# Shaping a nanobody against a Bacteroidota SH3 domain-containing protein

The chemical problem at this site is how to cover a mixed surface. Its strands and loops place aromatic rings and a proline among hydroxyl groups and charges, so a binder has to bury the greasy parts without stranding the polar ones. The target is an SH3 domain-containing protein from Bacteroidota, possibly just one domain of it, and the binder is a nanobody. Nothing here is measured: the structures are predicted, and each outcome comes from comparing how the modelled interfaces score.

Target: MKTLTTILTLLILIGCSNHKSETSSTENRTELIPEPEQDTQEALDEPQVDQNTNKNEKCNCKGIVDWEQDVKVPVYNKPNGQLIDTVSHDIEGEDFLTFNLFDSEEDYFKVEIRRAISGQAKSGWIKKDDYLGTYASNYSDSDTLFLYSNPDKSSAPTDTITKYYTELYQILDCKSNWVKVRMEKGNKEYQGWMEPGMQCPSPYTTCN

Starting nanobody: EVQLVESGGGLVQAGGSLRLSCVASGIIDDDDMMAWYRQPPGNERDWVATIVGSSTKYADSVKGRFTVSRDNAKNTLYLQMNSLEPEDTATYYCWDKEDDIWGQGTLVTVSS

Predicted structure:
């Protein structure tokens, strides 16, 4: 006779209504202008985070480093620049790397990367790889994940995923709050732009 | 192996309606993503509508006027086109994502 009767009445108010509003990301928009940087010299001890004052940030997204991989992630001061740090998970502490993603160049992301629980953030550029990604939040069989040809819901879908998969979707690119992703399952390959509401860049919990 | 054949195109006056069909020669899984595209004369192929299962998506230019649907028993994809405008003049193609195949197209001409 252990019914959950007593619990039901409070939950209806939680509705995601409060959480969906965007954060203040738009107030500090940054320019997306490739600043000419002249300096690829190897000034060994002078890591320089990109001074770029481009206020139109290409994107404002989140990602994770695959928690199942024991990787060391080099952080550079600019694309093809000097190493300024190397960061990793704390696997024993279950304190995994997450990042904010602000720009995407050919082979590099501009990020702020940290361990999620304890982390002191490090700003810089990290090289793109298949361990950088997001999970999806299409948890119900009725939640079709559409991937789009452009970072725009009015663009053509390129793929659909009708099942929830636990695989990490590799981030290939970003624009606004959208990420371009790729995922392989079995003999199928899925690729396209994932809308922000379907992104779950967390290794610890589902994103409802 | 799967082939797609469109039909139902023709000449229609502005404000008129047409229904296009796309018949598949093999079995189409309900979860297959299928779409309609169109190529206006002298232009690139443009996306029109997509269907997967019961989910549908439409280009802004056709939203509210066109309806995509599927009859799995007949392996047929439909495009109901209402309130046609001269700008809808194009060759219409159906596409199956799973096999990455296209039909040969059916011409729709909308006269003013």
């Amino acid at each position: 006779m252990k019914t959950l009767t007593t619990i039901l009445t409070l939950l209806i108010l939680i509705g995601c209504s409060n959480h969906k509003s965007e954060t203040s990301s738009t107030e500090n928009r940054t320019e997306l202008i490739p600043e000419p940087e002249q300096d690829t010299q190897e000034a060994l001890d002078e890591p320089q985070v990109d001074q770029n004052t481009n206020k139109n940030e290409k994107c404002n997204c989140k990602g994770i480093v695959d928690w199942e991989q024991d990787v060391k992630v080099p952080v550079y001061n600019k694309p093809n620049g000097q190493l300024i740090d190397t960061v990793s998970h704390d696997i024993e502490g279950e304190d995994f790397l997450t990042f904010n993603l602000f720009d995407s160049e050919e082979d590099y992301f501009k990020v702020e990367i940290r361990r999620a629980i304890s982390g002191q953030a490090k700003s810089g550029w990290i090289k793109k790889d298949d361990y950088l990604g997001t999970y999806a939040s299409n948890y119900s069989d009725s939640d079709t994940l559409f991937l789009y040809s452009n970072p725009d819901k009015s663009s053509a879908p390129t793929d659909t995923i009708t099942k929830y998969y636990t695989e990490l979707y590799q981030i290939l690119d970003c624009k606004s709050n959208w990420v371009k992703v790729r995922m392989e399952k079995g003999n199928k390959e899925y690729q396209g732009w994932m809308e922000p509401g379907m992104q779950c860049p967390s290794p610890y919990t589902t994103c409802n | 192996e799967v082939q797609l054949v469109e039909s139902g195109g023709g000449l229609v006056q502005a404000g008129g309606s047409l229904r296009l069909s796309c018949v598949a020669s093999g079995i189409i899984d309900d979860d297959d993503m299928m779409a309609w595209y169109r190529q206006p004369p002298g232009n690139e192929r443009d996306w029109v509508a997509t269907i997967v299962g019961s989910s549908t998506k439409y280009a802004d230019s056709v939203k509210g006027r066109f309806t995509v649907s599927r009859d799995n028993a007949k392996n047929t994809l439909y495009l109901q086109m209402n309130s046609l405008e001269p700008e809808d003049t194009a060759t219409y193609y159906c596409w199956d994502k799973e096999d990455d195949i296209w039909g040969q197209g059916t011409l729709v001409t909308v006269s003013s």

Numbering is sequential along each chain, not by an antibody scheme. Residues mentioned with numbers below 100 are the nanobody's, and those above 140 are the target's.

At the start, the nanobody's Met33 lies along target residues 157 to 160, while Trp47 and Thr50 meet Pro157. Val52, Ser55 and Lys57 gather around the target's Phe146, and Lys97 and Glu98 form salt bridges. Each step makes one swap in the incumbent, the best design so far.

## Step 1: position 50 in CDR2

Swapping threonine 50 to methionine makes predicted binding much weaker. Threonine rests against the target's Pro157, but with methionine the complex cannot be placed reliably. The longer chain may not fit, though there are no trustworthy new contacts to confirm that.

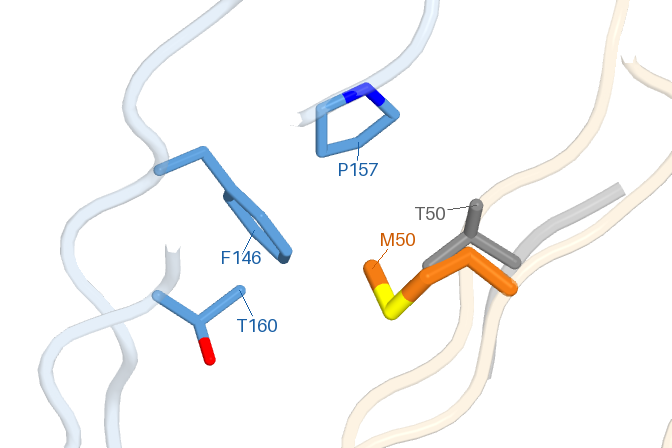
Threonine 50 to methionine near Phe146, Pro157 and Thr160, with the old side chain gray, the new one orange and target residues blue. Each close-up shows one of several predicted models, with close polar atoms joined by dashes; the text counts only contacts that most of the models share.

## Step 2: position 57 in CDR2

Changing lysine 57 to methionine is inferior by the score. Lysine lies against the target's Phe146 and Pro157 and hydrogen-bonds to Tyr148. Methionine touches all three but loses the bond, and Met33 leaves Thr160. The position probably needs a polar tip as well as a hydrocarbon stem.

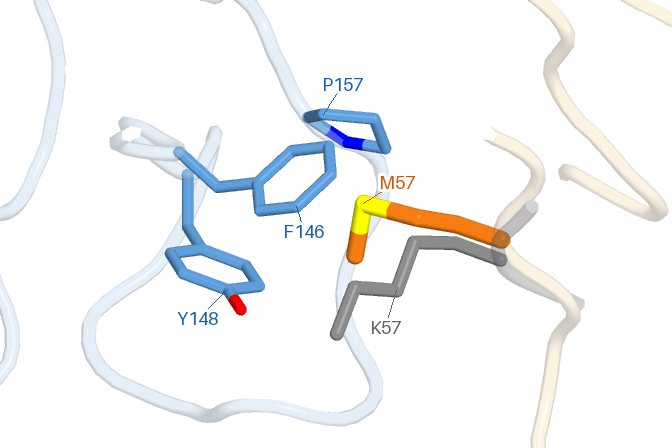
Lysine 57 to methionine, with the target's Phe146, Tyr148 and Pro157.

## Step 3: position 52 in CDR2

Valine 52 to proline comes out about level in the prediction. Proline trades valine's contacts with the target's Phe146 and Thr160 for one with Thr162. Ser55 also leaves Phe146, while Asp31 hydrogen-bonds to Thr162 and the Ser54 backbone to Thr144. Gains and losses appear to cancel, and valine stays.

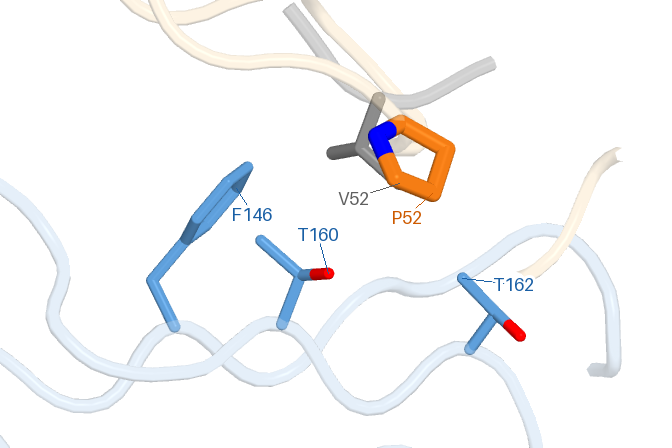
Valine 52 to proline, with the target's Phe146, Thr160 and Thr162.

## Step 4: position 52 in CDR2

With valine 52 to leucine, the design falls far behind in the prediction. Valine's fit against the target's Phe146 and Thr160 gives way to no dependable binding arrangement. Since compact proline is tolerated, leucine's extra reach is a plausible cause.

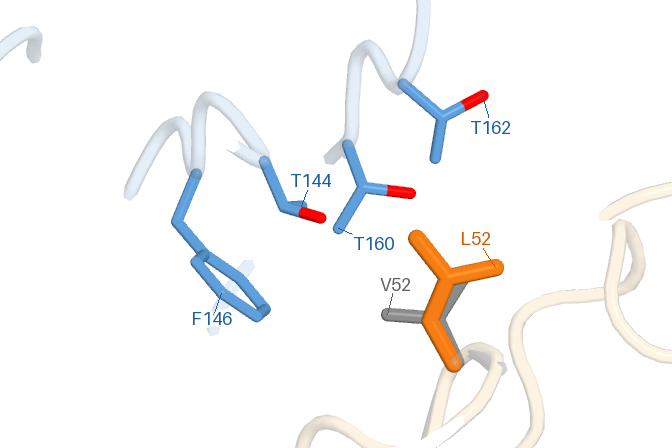
Valine 52 to leucine, laid onto the earlier pose beside the target's Thr144, Phe146, Thr160 and Thr162.

## Step 5: position 57 in CDR2

Predicted binding is stronger after swapping lysine 57 to arginine, and this becomes the incumbent. Arginine keeps the same contacts with the target's Phe146 and Pro157 and the hydrogen bond to Tyr148, so the contacts alone do not explain the gain. Its flat guanidinium group may suit aromatic neighbours better while still donating the bond that methionine cannot.

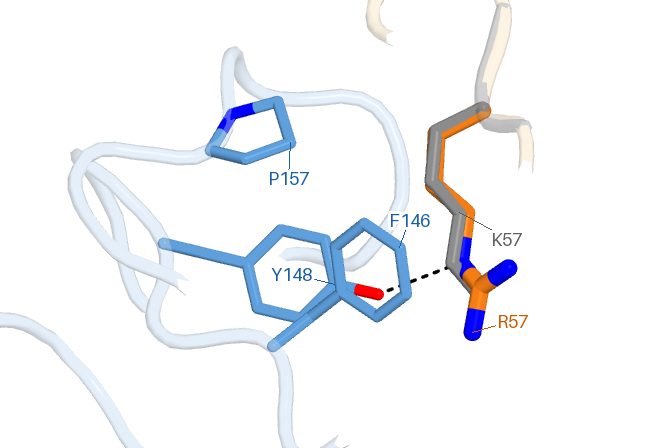
Lysine 57 to arginine, with the old binder laid onto the new pose beside the target's Phe146, Tyr148 and Pro157.

## Step 6: position 33 in CDR1

Methionine 33 to serine is far inferior by the score. Methionine spans the target's Pro157, Thr158, Asp159 and Thr160, whereas serine only grazes Thr160. The nanobody shifts and Arg57 loses Pro157, suggesting that the long side chain helps seat the whole interface.

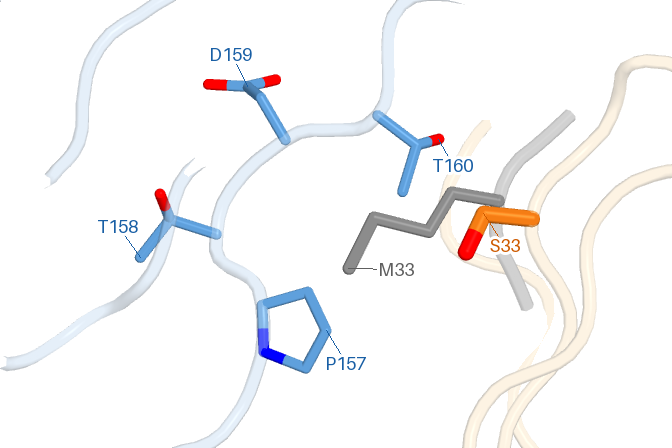
Methionine 33 to serine, with the target's Pro157, Thr158, Asp159 and Thr160.

## Step 7: position 53 in CDR2

Glycine 53 to arginine comes out ahead in the prediction and joins Arg57 in the incumbent. Glycine has no consistent contact with the target. Arginine lies against Thr162 and hydrogen-bonds to the backbone of Asp141, and the nanobody's Asp60 gains a bond to Ser154. A long donor seems to reach surface that was going unused.

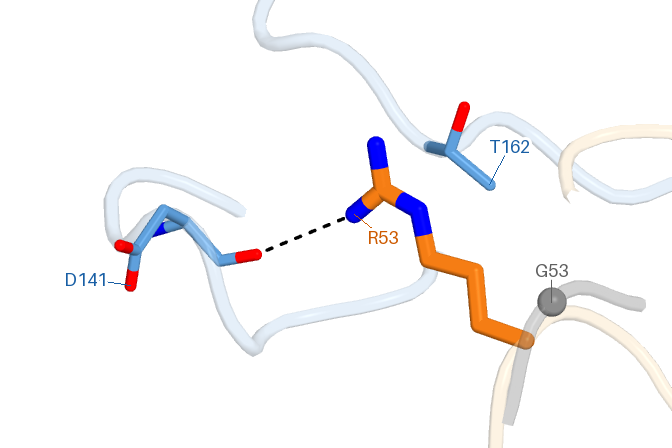
Glycine 53 to arginine, with the target's Asp141 and Thr162.

## Step 8: position 55 in CDR2

Swapping serine 55 to threonine weakens predicted binding. Both residues touch the target's Phe146, so the added methyl group brings no new partner. The contacts leave the loss unexplained.

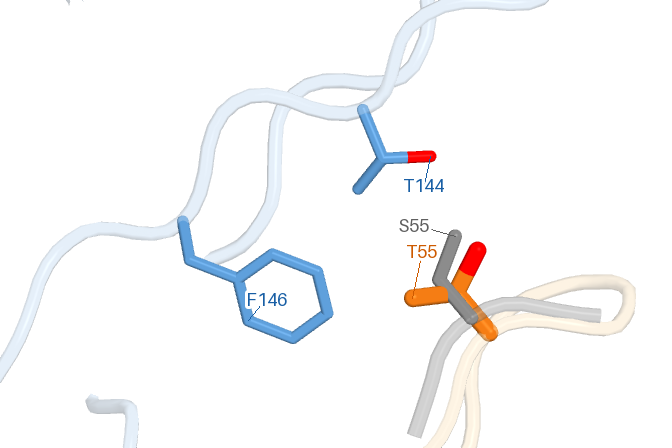
Serine 55 to threonine, with the target's Thr144 and Phe146.

## Step 9: position 53 in CDR2

Arginine 53 to tyrosine lands behind the incumbent in the prediction. The ring keeps contact with the target's Thr162, but the bond to the Asp141 backbone disappears, as does the one from Asp60 to Ser154. Arginine's advantage probably depends on its polar tip, beyond simply filling space.

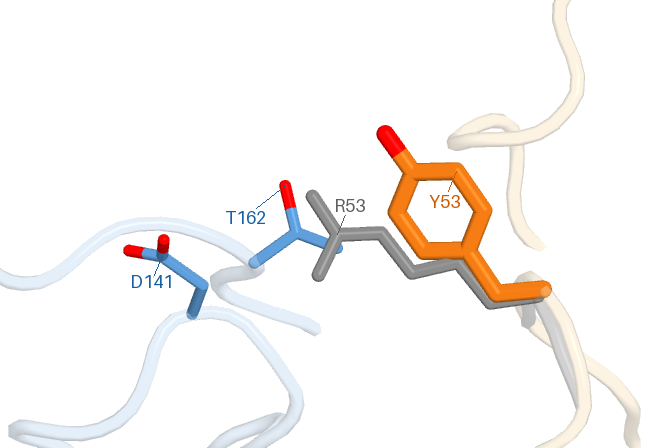
Arginine 53 to tyrosine, with the target's Asp141 and Thr162.

## Step 10: position 31 in CDR1

By the score, aspartate 31 to leucine is inferior. Either side chain touches the target's Thr162, so the contacts give no reason. One possibility is that the position is exposed enough to prefer a charged group over a greasy one.

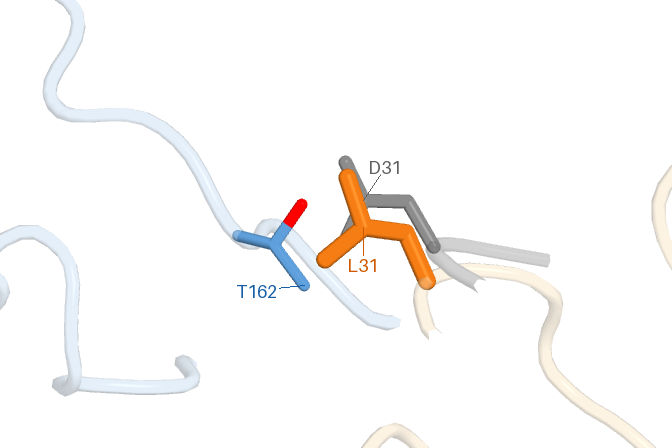
Aspartate 31 to leucine, with the target's Thr162.

## Step 11: position 52 in CDR2

Valine 52 to asparagine gives weaker predicted binding. Asparagine keeps valine's contact with the target's Thr160 and adds a hydrogen bond to it, while Ser55 bonds to Thr144. However, Asp31 leaves Thr162 and Asp60 loses Ser154. The new bonds may not repay those losses and the cost of taking an amide out of water.

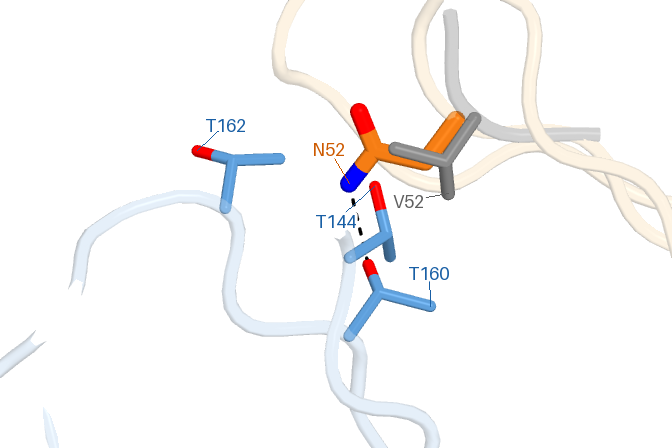
Valine 52 to asparagine, with the target's Thr144, Thr160 and Thr162.

## Step 12: position 50 in CDR2

Threonine 50 to leucine trails far behind in the prediction. In place of threonine's contact with the target's Pro157, there is again no credible complex. Leucine and methionine are both larger than threonine and lack its hydroxyl, and either difference could matter.

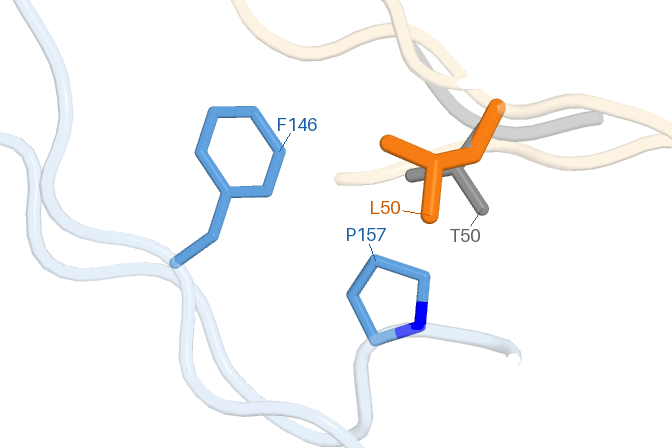
Threonine 50 to leucine, with the target's Phe146 and Pro157.

## Step 13: position 33 in CDR1

Predicted binding is much weaker with methionine 33 to leucine. Leucine retains the target's Pro157 and Asp159 but misses Thr160. Lys97 gains contacts with Thr158 and Asp159, while Asp60 loses its bond to Ser154. A branched chain, though similarly greasy, apparently cannot follow this stretch as methionine does.

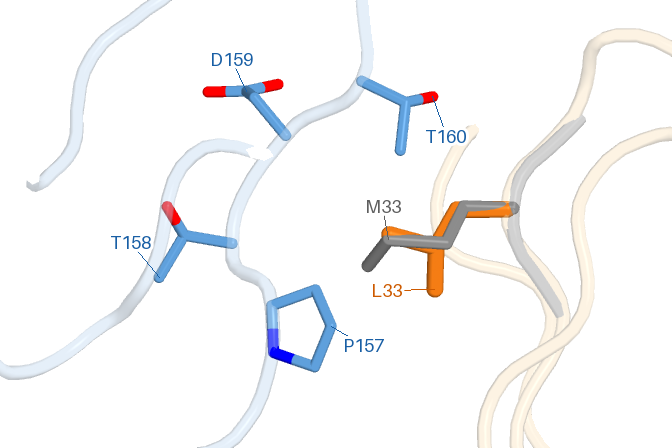
Methionine 33 to leucine, with the old binder laid onto the new pose beside the target's Pro157, Thr158, Asp159 and Thr160.

## Step 14: position 55 in CDR2

Serine 55 to aspartate is superior by the score and enters the incumbent alongside both arginines. Aspartate preserves serine's contact with the target's Phe146 and adds a hydrogen bond to Thr144. Its carboxylate is a strong acceptor and reaches farther than the hydroxyl of serine or threonine, which plausibly explains the gain.

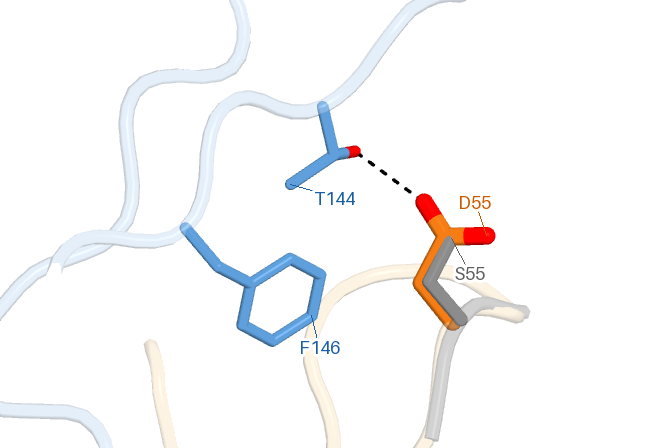
Serine 55 to aspartate, with the target's Thr144 and Phe146.

## Step 15: position 33 in CDR1

Swapping methionine 33 to phenylalanine leaves the design far behind in the prediction. The ring touches the target's Pro157, Asp159 and Thr160 but loses Thr158. The binder repositions, with Lys97 gaining contact with Asp159 and Val52 leaving Phe146. Rigid bulk seems a poor substitute for a slender, flexible chain.

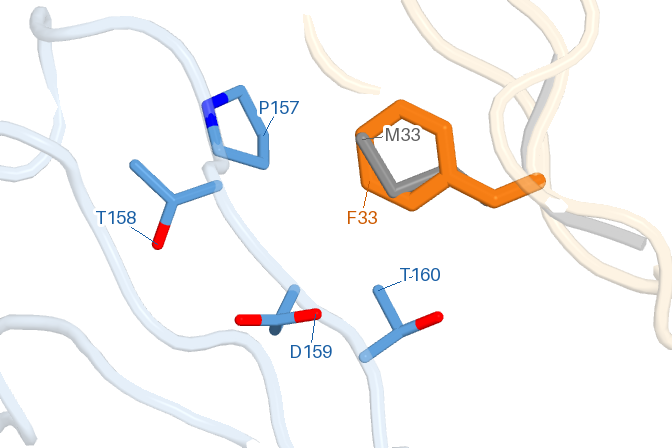
Methionine 33 to phenylalanine, with the old binder laid onto the new pose beside the target's Pro157, Thr158, Asp159 and Thr160.

## Step 16: position 50 in CDR2

Threonine 50 to isoleucine greatly weakens predicted binding. Isoleucine still meets the target's Pro157, but the nanobody moves and Met33 loses Thr158 and Asp159. Isoleucine shares threonine's branching, so that feature is not enough; small size, the hydroxyl or both probably matter.

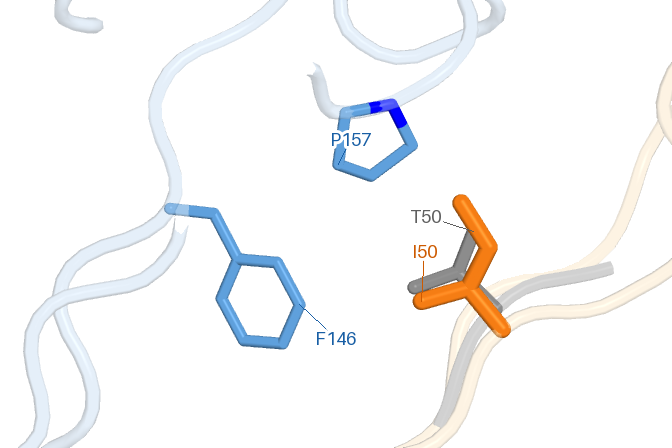
Threonine 50 to isoleucine, with the target's Phe146 and Pro157.

## What this target wants from a binder

The best design is the one from step 14, carrying lysine 57 to arginine, glycine 53 to arginine and serine 55 to aspartate. It is far superior to the start by the score, and its interface is predicted with confidence.

Final nanobody: EVQLVESGGGLVQAGGSLRLSCVASGIIDDDDMMAWYRQPPGNERDWVATIVRSDTRYADSVKGRFTVSRDNAKNTLYLQMNSLEPEDTATYYCWDKEDDIWGQGTLVTVSS

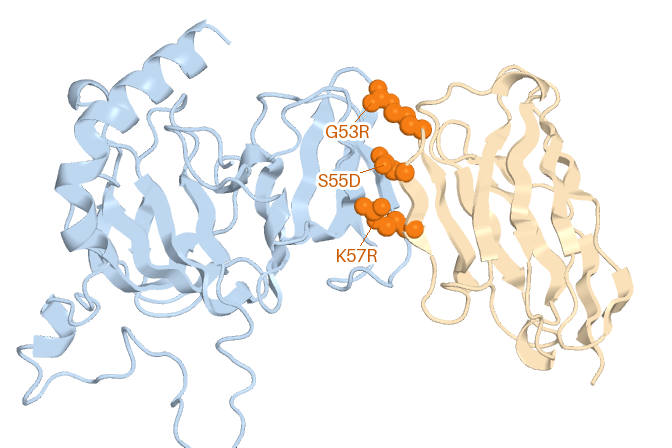
The final complex, with the target pale blue, the nanobody pale orange and the side chains changed from the start as orange spheres.

The predictions favor a closely fitted centre, with flexible Met33 along target residues 157 to 160, small Thr50 against Pro157, and a compact nonpolar residue such as Val52 by Phe146 and Thr160. The nanobody's Trp47 covers Ser155 to Pro157, and its Lys97 and Glu98 pair with the target's Asp159 and Lys188, though these three are untested by swaps.

Around that centre, the predictions favor side chains that both pack and hydrogen-bond: Arg57 with the target's Tyr148, Arg53 with the Asp141 backbone and Thr162, and Asp55 with Thr144. They disfavor shrinking, branching or stiffening position 33, larger hydrophobes at 50, leucine or asparagine at 52, threonine at 55, and trading the charged residues at 31, 53 or 57 for greasier ones.